Substitutions in an antibody against a Streptomyces DUF6233 protein

The target is a DUF6233 domain-containing protein from Streptomyces, and the sequence shown may be just one domain of it: MLEIHAQEQARRERARAEMAFKIQPQRSSSTALLHRGGCSTYPDQVGLISREGAMVALAEPGIEPCEVCRPQTGLLG

Its site combines a helix, strands and loops. The binder is an antibody Fv, whose heavy and light variable domains start as: VH: QVQLVQSGAEVKKPGASVKVSCKASGYTLKYYAINWMRQAPGQGLEWMGWIEHEDDEATYADKFQGRVTFTLDTSISTAYMELSRLRSDDTAVYYCARSLSLGGYTLRYLTIWGQGTLVTVSS VL: DVVMTQSPLSLPVTLGQPASISCRSSQSLLDSYGNNQLHWYLQKPGQSPQLLIYLASNRDSGVPDRFSGSGSGTDFTLKISRVEAEDVGVYYCMQSLEGPPTFGQGTKLEIK

Folding the sequences together gives this model.
């Protein structure tokens, strides 16, 4: 009973993370990185943005897509 | 294509109020803050404050606190600045400009500026 | 408030020659990420300001590569390698690190 509820909660949380995006300010660069919410290279889950917000971010010259999670796949075609 | 279009020049008497509009075209105001600046004749630029779409929250520079109000009408993608109790030293060109504001990440430089609105305050 | 001081305030230049504009802040503009929150704008005659350089050294989209920004902390420089007629106008630096954003006084570039 408890294990089934925990699995459902974990699945919903993962789906939300994969549907959301996040922006990482970089210490060694003047550009920030856009990540998928589930990206392991930037695990912070604060300040998640929608797909629409991610498309706006990529239009900014100071924001680039993360090379690991490649959030631009499916956003820009 | 992407631009901020401001309302036309205004002439006001001391003690009156003025409301300047700033309409976004070619994009939505969602995910941006609208900043307001002014430039008195022969002078430099002065930041007045900003307003963010997400919370309709405005921040005002101390000098203008209590005299200026920023609002948004998101249905027509338009920001407004209202300055009250005008005096002659409020004569300036007023500018709106956008900055990115996304999920707590804010770019603090101004990418697109409106064309400016001259407000003249004279008796 | 952070005071931004530009020099020179007037800069007559011969076409094709280089130009250099200095901007100094009353305190460091380095943020906790190591970025300098210093930006350059050009206001051409009769126009609103337009962004040239963000975060000290990055050109905005569409800005010619003859424009470059450099500096860190409190001292910043905008350079134009070969001045063209379209470069005429007033150049402003702006800090966005502390308190209200503040601008330098402007440097008027004109062709002599």
């Amino acid at each position: 009973m408890l294990e089934i509820h925990a699995q459902e909660q974990a699945r919903r949380e993962r789906a939300r993370a994969e549907m959301a995006f996040k922006i990482q300010p970089q210490r060694s660069s003047s550009t920030a990185l856009l990540h998928r919410g589930g990206c392991s290279t930037y695990p912070d889950q604060v300040g998640l943005i929608s797909r629409e917000g991610a498309m706006v971010a990529l239009a900014e010259p100071g924001i680039e897509p993360c090379e690991v999670c490649r959030p631009q796949t499916g956003l820009l075609g | 294509q992407v631009q901020l279009v401001q309302s036309g020049a205004e002439v006001k008497k001391p003690g009156a109020s003025v409301k300047v509009s700033c309409k976004a075209s070619g994009y939505t105001l969602k995910y941006y803050a609208i900043n307001w600046m002014r430039q008195a004749p022969g002078q430099g630029l002065e930041w007045m404050g900003w307003i963010e779409h997400e919370d309709d929250e405005a921040t005002y520079a101390d000098k203008f606190q209590g005299r200026v109000t920023f609002t948004l009408d998101t249905s027509i993608s338009t920001a407004y600045m209202e300055l009250s109790r005008l005096r002659s030293d409020d004569t300036a060109v007023y500018y709106c400009a956008r900055s990115l504001s996304l999920g707590g990440y804010t770019l603090r430089y101004l990418t697109i500026w409106g064309q400016g609105t001259l407000v003249t305050v004279s008796s | 408030d952070v005071v931004m001081t530009q020099s020179p305030l007037s800069l007559p230049v011969t076409l094709g020659q280089p130009a250099s504009i200095s901007c100094r802040s009353s305190q460091s503009l380095l943020d906790s990420y190591g970025n300098n929150q210093l930006h350059w704008y050009l206001q051409k005659p009769g126009q609103s300001p337009q962004l040239l350089i963000y975060l000290a050294s990055n050109r905005d989209s569409g800005v010619p590569d003859r424009f470059s920004g450099s500096g860190s902390g409190t001292d910043f420089t905008l350079k134009i390698s070969r001045v063209e007629a379209e470069d005429v106008g007033v150049y402003y630096c702006m800090q966005s690190l502390e308190g209200p954003p503040t601008f330098g006084q402007g440097t008027k570039l004109e062709i002599k």

Numbering is sequential along each chain and follows no antibody scheme. On the target, E52, G53, V56 and A57 are helical, I23, A32 and I63 lie in strands, and loops include P25 to T31, I49, S50 and E60 to G62. All structures and binding outcomes here are computed, not measured. Each step makes one substitution in the template, the best design so far.

True or false: heavy-chain K30G, in CDR-H1, changes binding very little compared with the starting design? True, as predicted, and the template stays. The lysine only grazes target E52, so there may be little to lose. The glycine variant cannot be placed reliably on the target, however, which leaves that explanation uncertain.

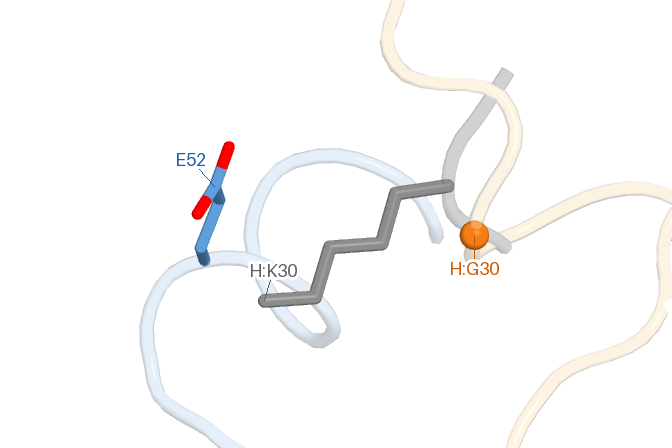
Heavy-chain K30G beside target E52, with the old side chain in gray, the new in orange and the target in blue. Here and below, any dashes link polar atoms that lie close in one sampled model; a bond that most other predictions lack is treated as absent in the text.

What's the binding verdict on light-chain G34W, in CDR-L1? Indifferent: no real change is predicted, and glycine stays. The glycine has no lasting contact, whereas tryptophan rests against target R27, and light-chain N35 gains a hydrogen bond to the backbone of target S29. Added contacts evidently do not guarantee a better design.

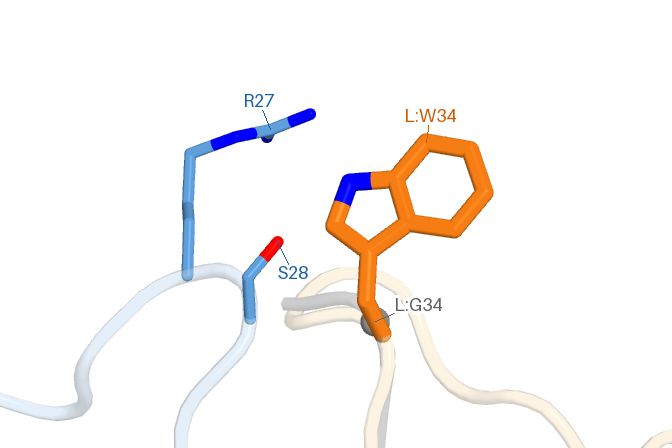
Light-chain G34W with target R27 and S28.

Would the light-chain framework substitution Y54W impair recognition of the target? No, predicted recognition improves, and W54 enters the template. Tyrosine lies against target P61 and G62, and tryptophan keeps both while also reaching target S30. Proline and glycine offer good surfaces for an aromatic ring, and the larger indole probably helps by spanning the two loops.

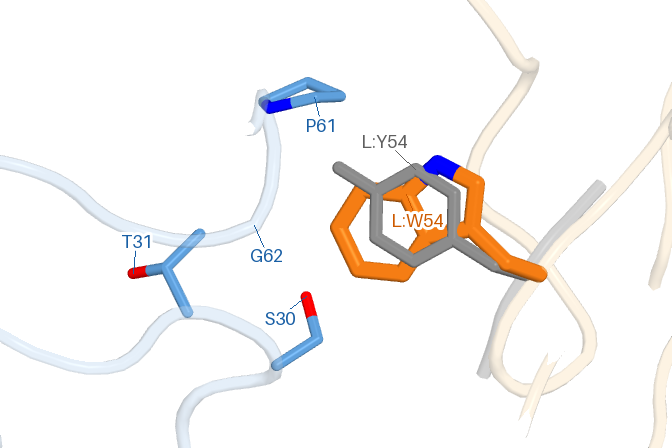
Light-chain Y54W with target S30, T31, P61 and G62.

What happens to binding if we go with heavy-chain Y105F, in CDR-H3? Nothing really: predicted binding is roughly unchanged, and the template keeps tyrosine. Either ring sits on the nonpolar patch of target I23, P25, A32 and I63, suggesting that the hydroxyl adds little. Heavy-chain K30 and R98 gain salt bridges to target E52 and E60 respectively, while heavy-chain L102 loses touch with target A57, with no net benefit.

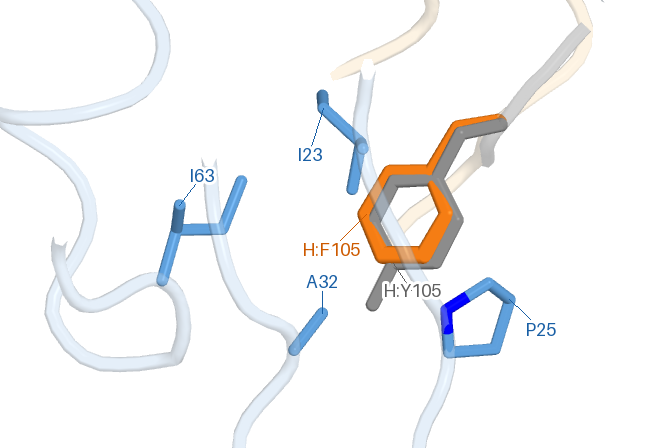
Heavy-chain Y105F with target I23, P25, A32 and I63.

True or false: heavy-chain L107R, in CDR-H3, makes little difference to binding? False; modelled binding improves, and R107 is carried forward. The leucine touches target I63 in the starting design but has no stable contact in the current template. Arginine hydrogen-bonds to the backbone of target S30, P61 and G62, and light-chain N35 gains a bond to the backbone of that same serine. A long side chain tipped with several donors suits exposed carbonyls, and it plausibly ties together the loops that light-chain W54 touches.

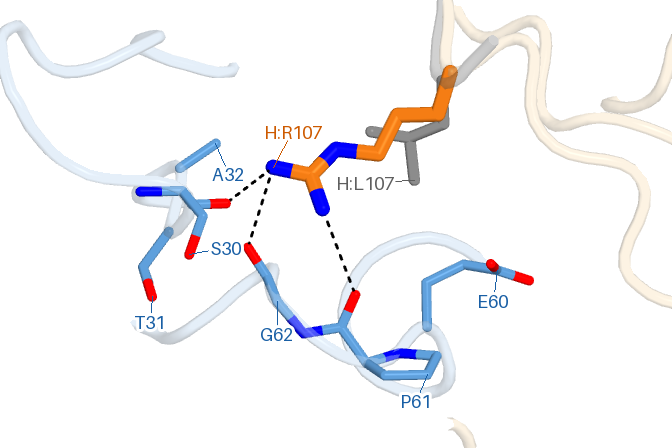
Heavy-chain L107R with target S30 to A32 and E60 to G62.

What's the verdict on heavy-chain Y31R, in CDR-H1? Unfavorable: predicted binding is much weaker, so tyrosine stays. It hydrogen-bonds to target S50 and E52 and lies along the helix at E52, G53 and V56. Arginine might seem a natural partner for the glutamate, but the variant has no dependable modelled position. A flexible, charged side chain is probably a poor replacement for a ring on this surface.

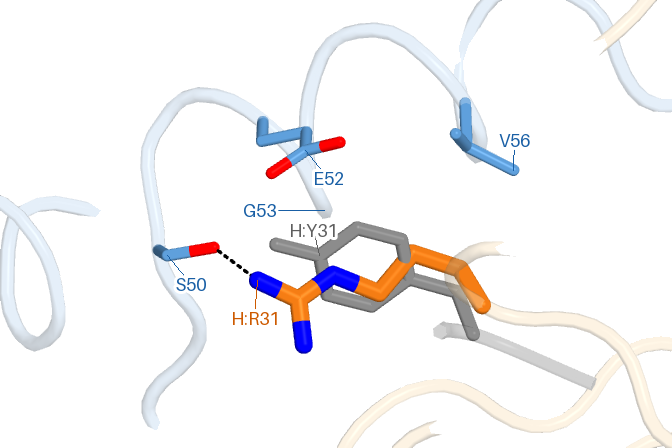
Heavy-chain Y31R with target S50, E52, G53 and V56.

Would heavy-chain Y31F impair recognition? No, predicted recognition stays steady, and the template is unchanged. Phenylalanine gives up the hydrogen bonds to target S50 and E52 but still covers E52, G53 and V56. This suggests that the ring matters more than its hydroxyl.

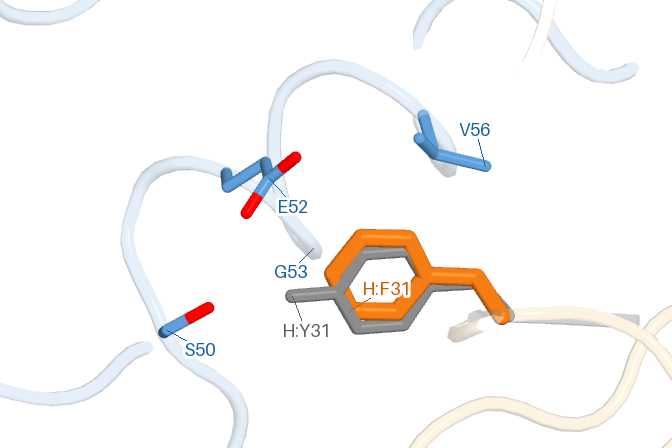
Heavy-chain Y31F with target S50, E52, G53 and V56.

What happens with heavy-chain L102K, in CDR-H3? Computed binding gets far weaker, and leucine is retained. It nestles among target I23, I49, G53 and A57, a nonpolar spot between strand and helix. The lysine variant yields no trustworthy arrangement, so its contacts are unknown. The likely cost is putting a charge where none of these side chains can compensate for it.

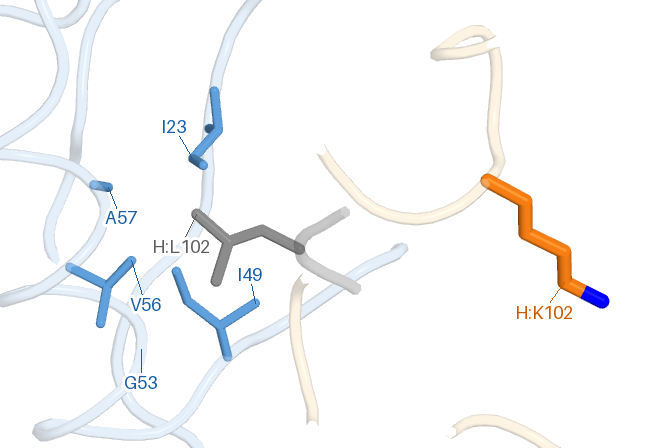
Heavy-chain L102K, laid onto the template's pose, with target I23, I49, G53, V56 and A57.

True or false: light-chain D60S, in CDR-L2, leaves binding much as it is? True, by prediction, and the substitution is not kept. Aspartate only brushes target P61, and serine makes no consistent contact, so this position appears peripheral.

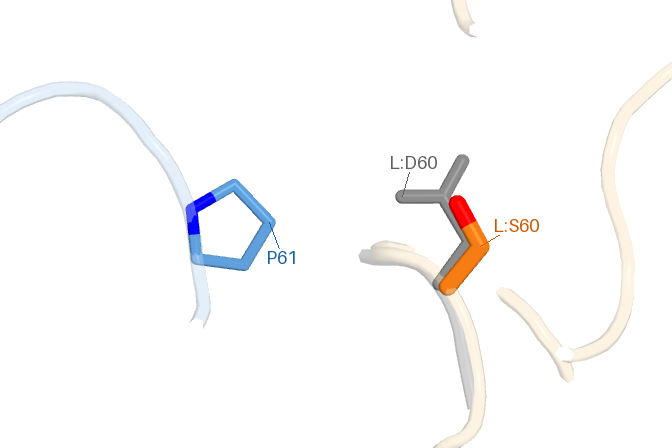
Light-chain D60S with target P61.

What's the binding verdict on heavy-chain R107F? Unfavorable: weaker binding is predicted, and arginine remains. Phenylalanine trades the backbone hydrogen bonds to target S30, P61 and G62 for nonpolar contact with A32 and I63. Heavy-chain L100 also gains target I63, but heavy-chain Y105 loses target A32, light-chain Y33 loses target R27, and light-chain N35 loses its bond to the target S30 backbone. With both leucine and phenylalanine behind arginine, this position seems to reward hydrogen bonding over hydrophobic bulk.

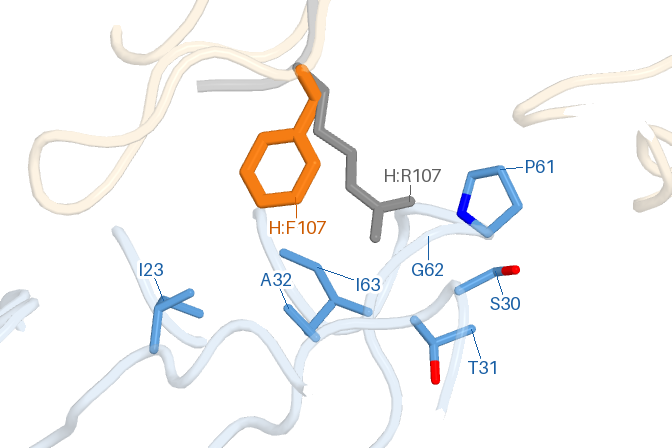
Heavy-chain R107F with target I23, S30 to A32 and P61 to I63.

Would heavy-chain Y31L impair recognition? Yes, predicted recognition suffers, and tyrosine stays. Leucine still touches target E52, G53 and V56 but cannot hydrogen-bond to S50 and E52. Phenylalanine lacks those bonds too and is tolerated, so the contacts alone do not explain the drop. Shape may: a flat ring can lie closely over a helical glycine, where branched leucine probably fits less well.

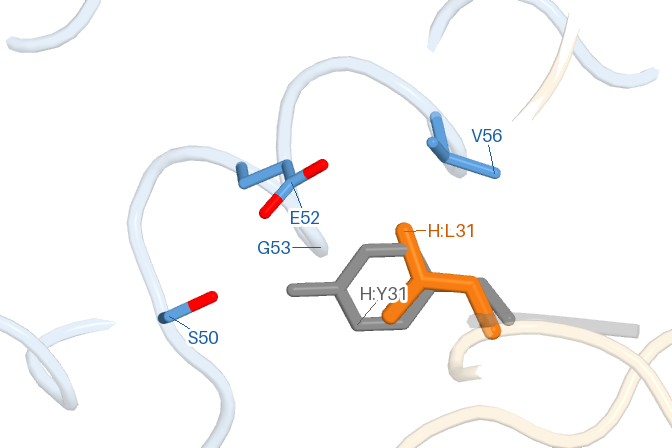
Heavy-chain Y31L with target S50, E52, G53 and V56.

What happens if we go with heavy-chain Y105F in the present template? Predicted binding improves, and F105 is adopted. Tyrosine here touches target I23, P25 and A32 but no longer I63. Phenylalanine restores that contact, although heavy-chain R107 loses its bond to the target G62 backbone. The only sequence difference from the earlier, neutral step is R107, which may shift the loop so that a ring without a hydroxyl settles better on the patch. A substitution's value can depend on its neighbors.

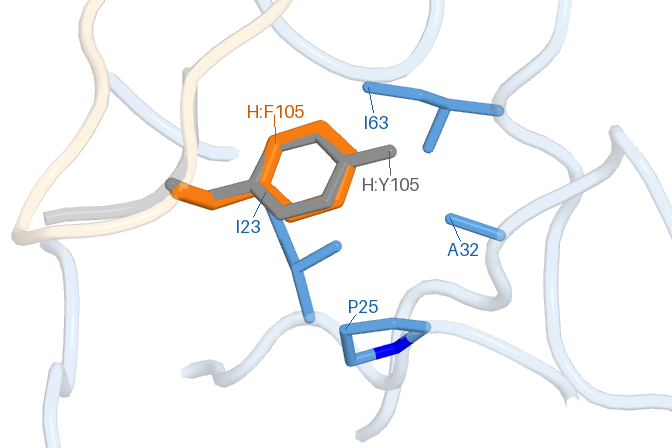
Heavy-chain Y105F with target I23, P25, A32 and I63.

True or false: heavy-chain Y109W, in CDR-H3, changes binding very little? False; modelled binding deteriorates sharply, and the template stands. Tyrosine just skims target P61, while tryptophan finds no steady contact. Heavy-chain R107 gains contact with target S30, and heavy-chain R108 gains a salt bridge to target E60 and contact with P61. Meanwhile, light-chain Y33 loses target R27 and light-chain W54 loses target G62. The bulkier ring may displace its neighbors, though these exchanges do not clearly account for so large a drop.

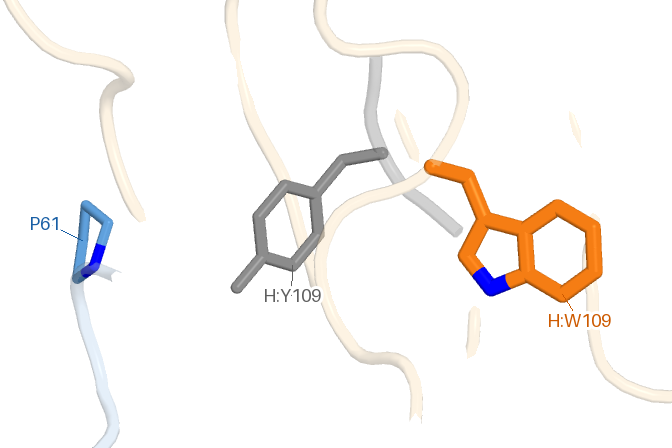
Heavy-chain Y109W with target P61.

What's the verdict on light-chain L30V, in CDR-L1? Indifferent: no real change in predicted binding, so leucine stays. Neither side chain keeps contact with the target. Light-chain Y33 loses its contact with target R27, apparently at little cost.

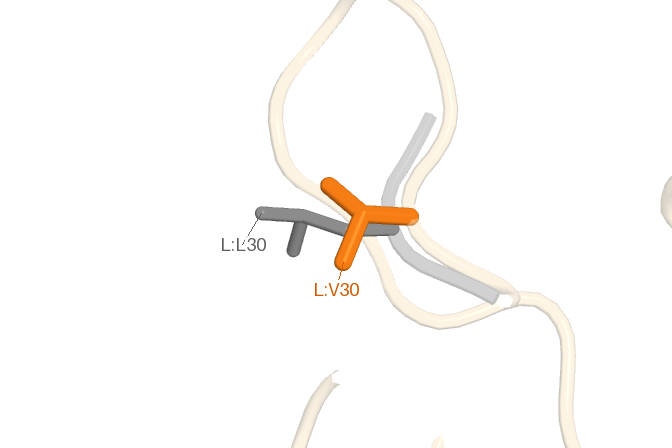
Light-chain L30V, with no target residue near enough to draw.

Would heavy-chain Y109F impair recognition? No, recognition is predicted to improve, and F109 joins the template. Phenylalanine rests against target P61, which tyrosine hardly reaches, and heavy-chain R107 regains its hydrogen bond to the target G62 backbone. Together with the tryptophan result, this suggests a tight space that suits a compact, nonpolar ring.

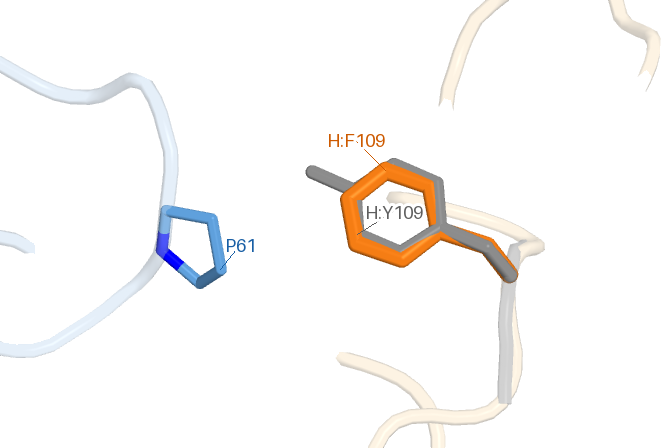
Heavy-chain Y109F with target P61.

The best design overall carries light-chain Y54W and heavy-chain Y105F, L107R and Y109F. Its predicted binding is far better than that of the starting design, with moderate confidence in the modelled interface. Its sequence is: VH: QVQLVQSGAEVKKPGASVKVSCKASGYTLKYYAINWMRQAPGQGLEWMGWIEHEDDEATYADKFQGRVTFTLDTSISTAYMELSRLRSDDTAVYYCARSLSLGGFTRRFLTIWGQGTLVTVSS VL: DVVMTQSPLSLPVTLGQPASISCRSSQSLLDSYGNNQLHWYLQKPGQSPQLLIWLASNRDSGVPDRFSGSGSGTDFTLKISRVEAEDVGVYYCMQSLEGPPTFGQGTKLEIK

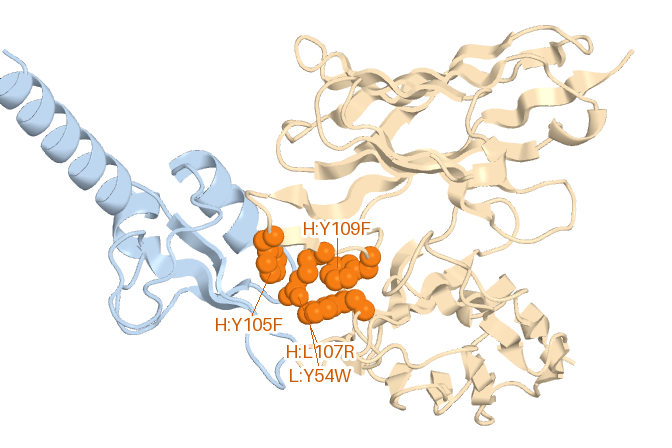
The whole final complex, with the target in pale blue, the binder in pale orange and side chains that differ from the start as orange spheres.

Against this target, the predictions favor well-fitted nonpolar side chains beside hydrogen bonds to the loop backbones. On the heavy chain, that means tyrosine or phenylalanine at 31 over the target helix, leucine at 102 between helix and strand, phenylalanine at 109 against target P61, and arginine at 107 for the backbone of target S30 and G62. With that arginine present, phenylalanine is preferred at heavy-chain 105, on target I23, P25, A32 and I63. On the light chain, tryptophan at 54 spans target S30, P61 and G62.

The predictions disfavor arginine or leucine at heavy-chain 31, lysine at 102, hydrophobic replacements for arginine at 107 and tryptophan at 109. They are indifferent to the substitutions tried at heavy-chain 30 and light-chain 30, 34 and 60.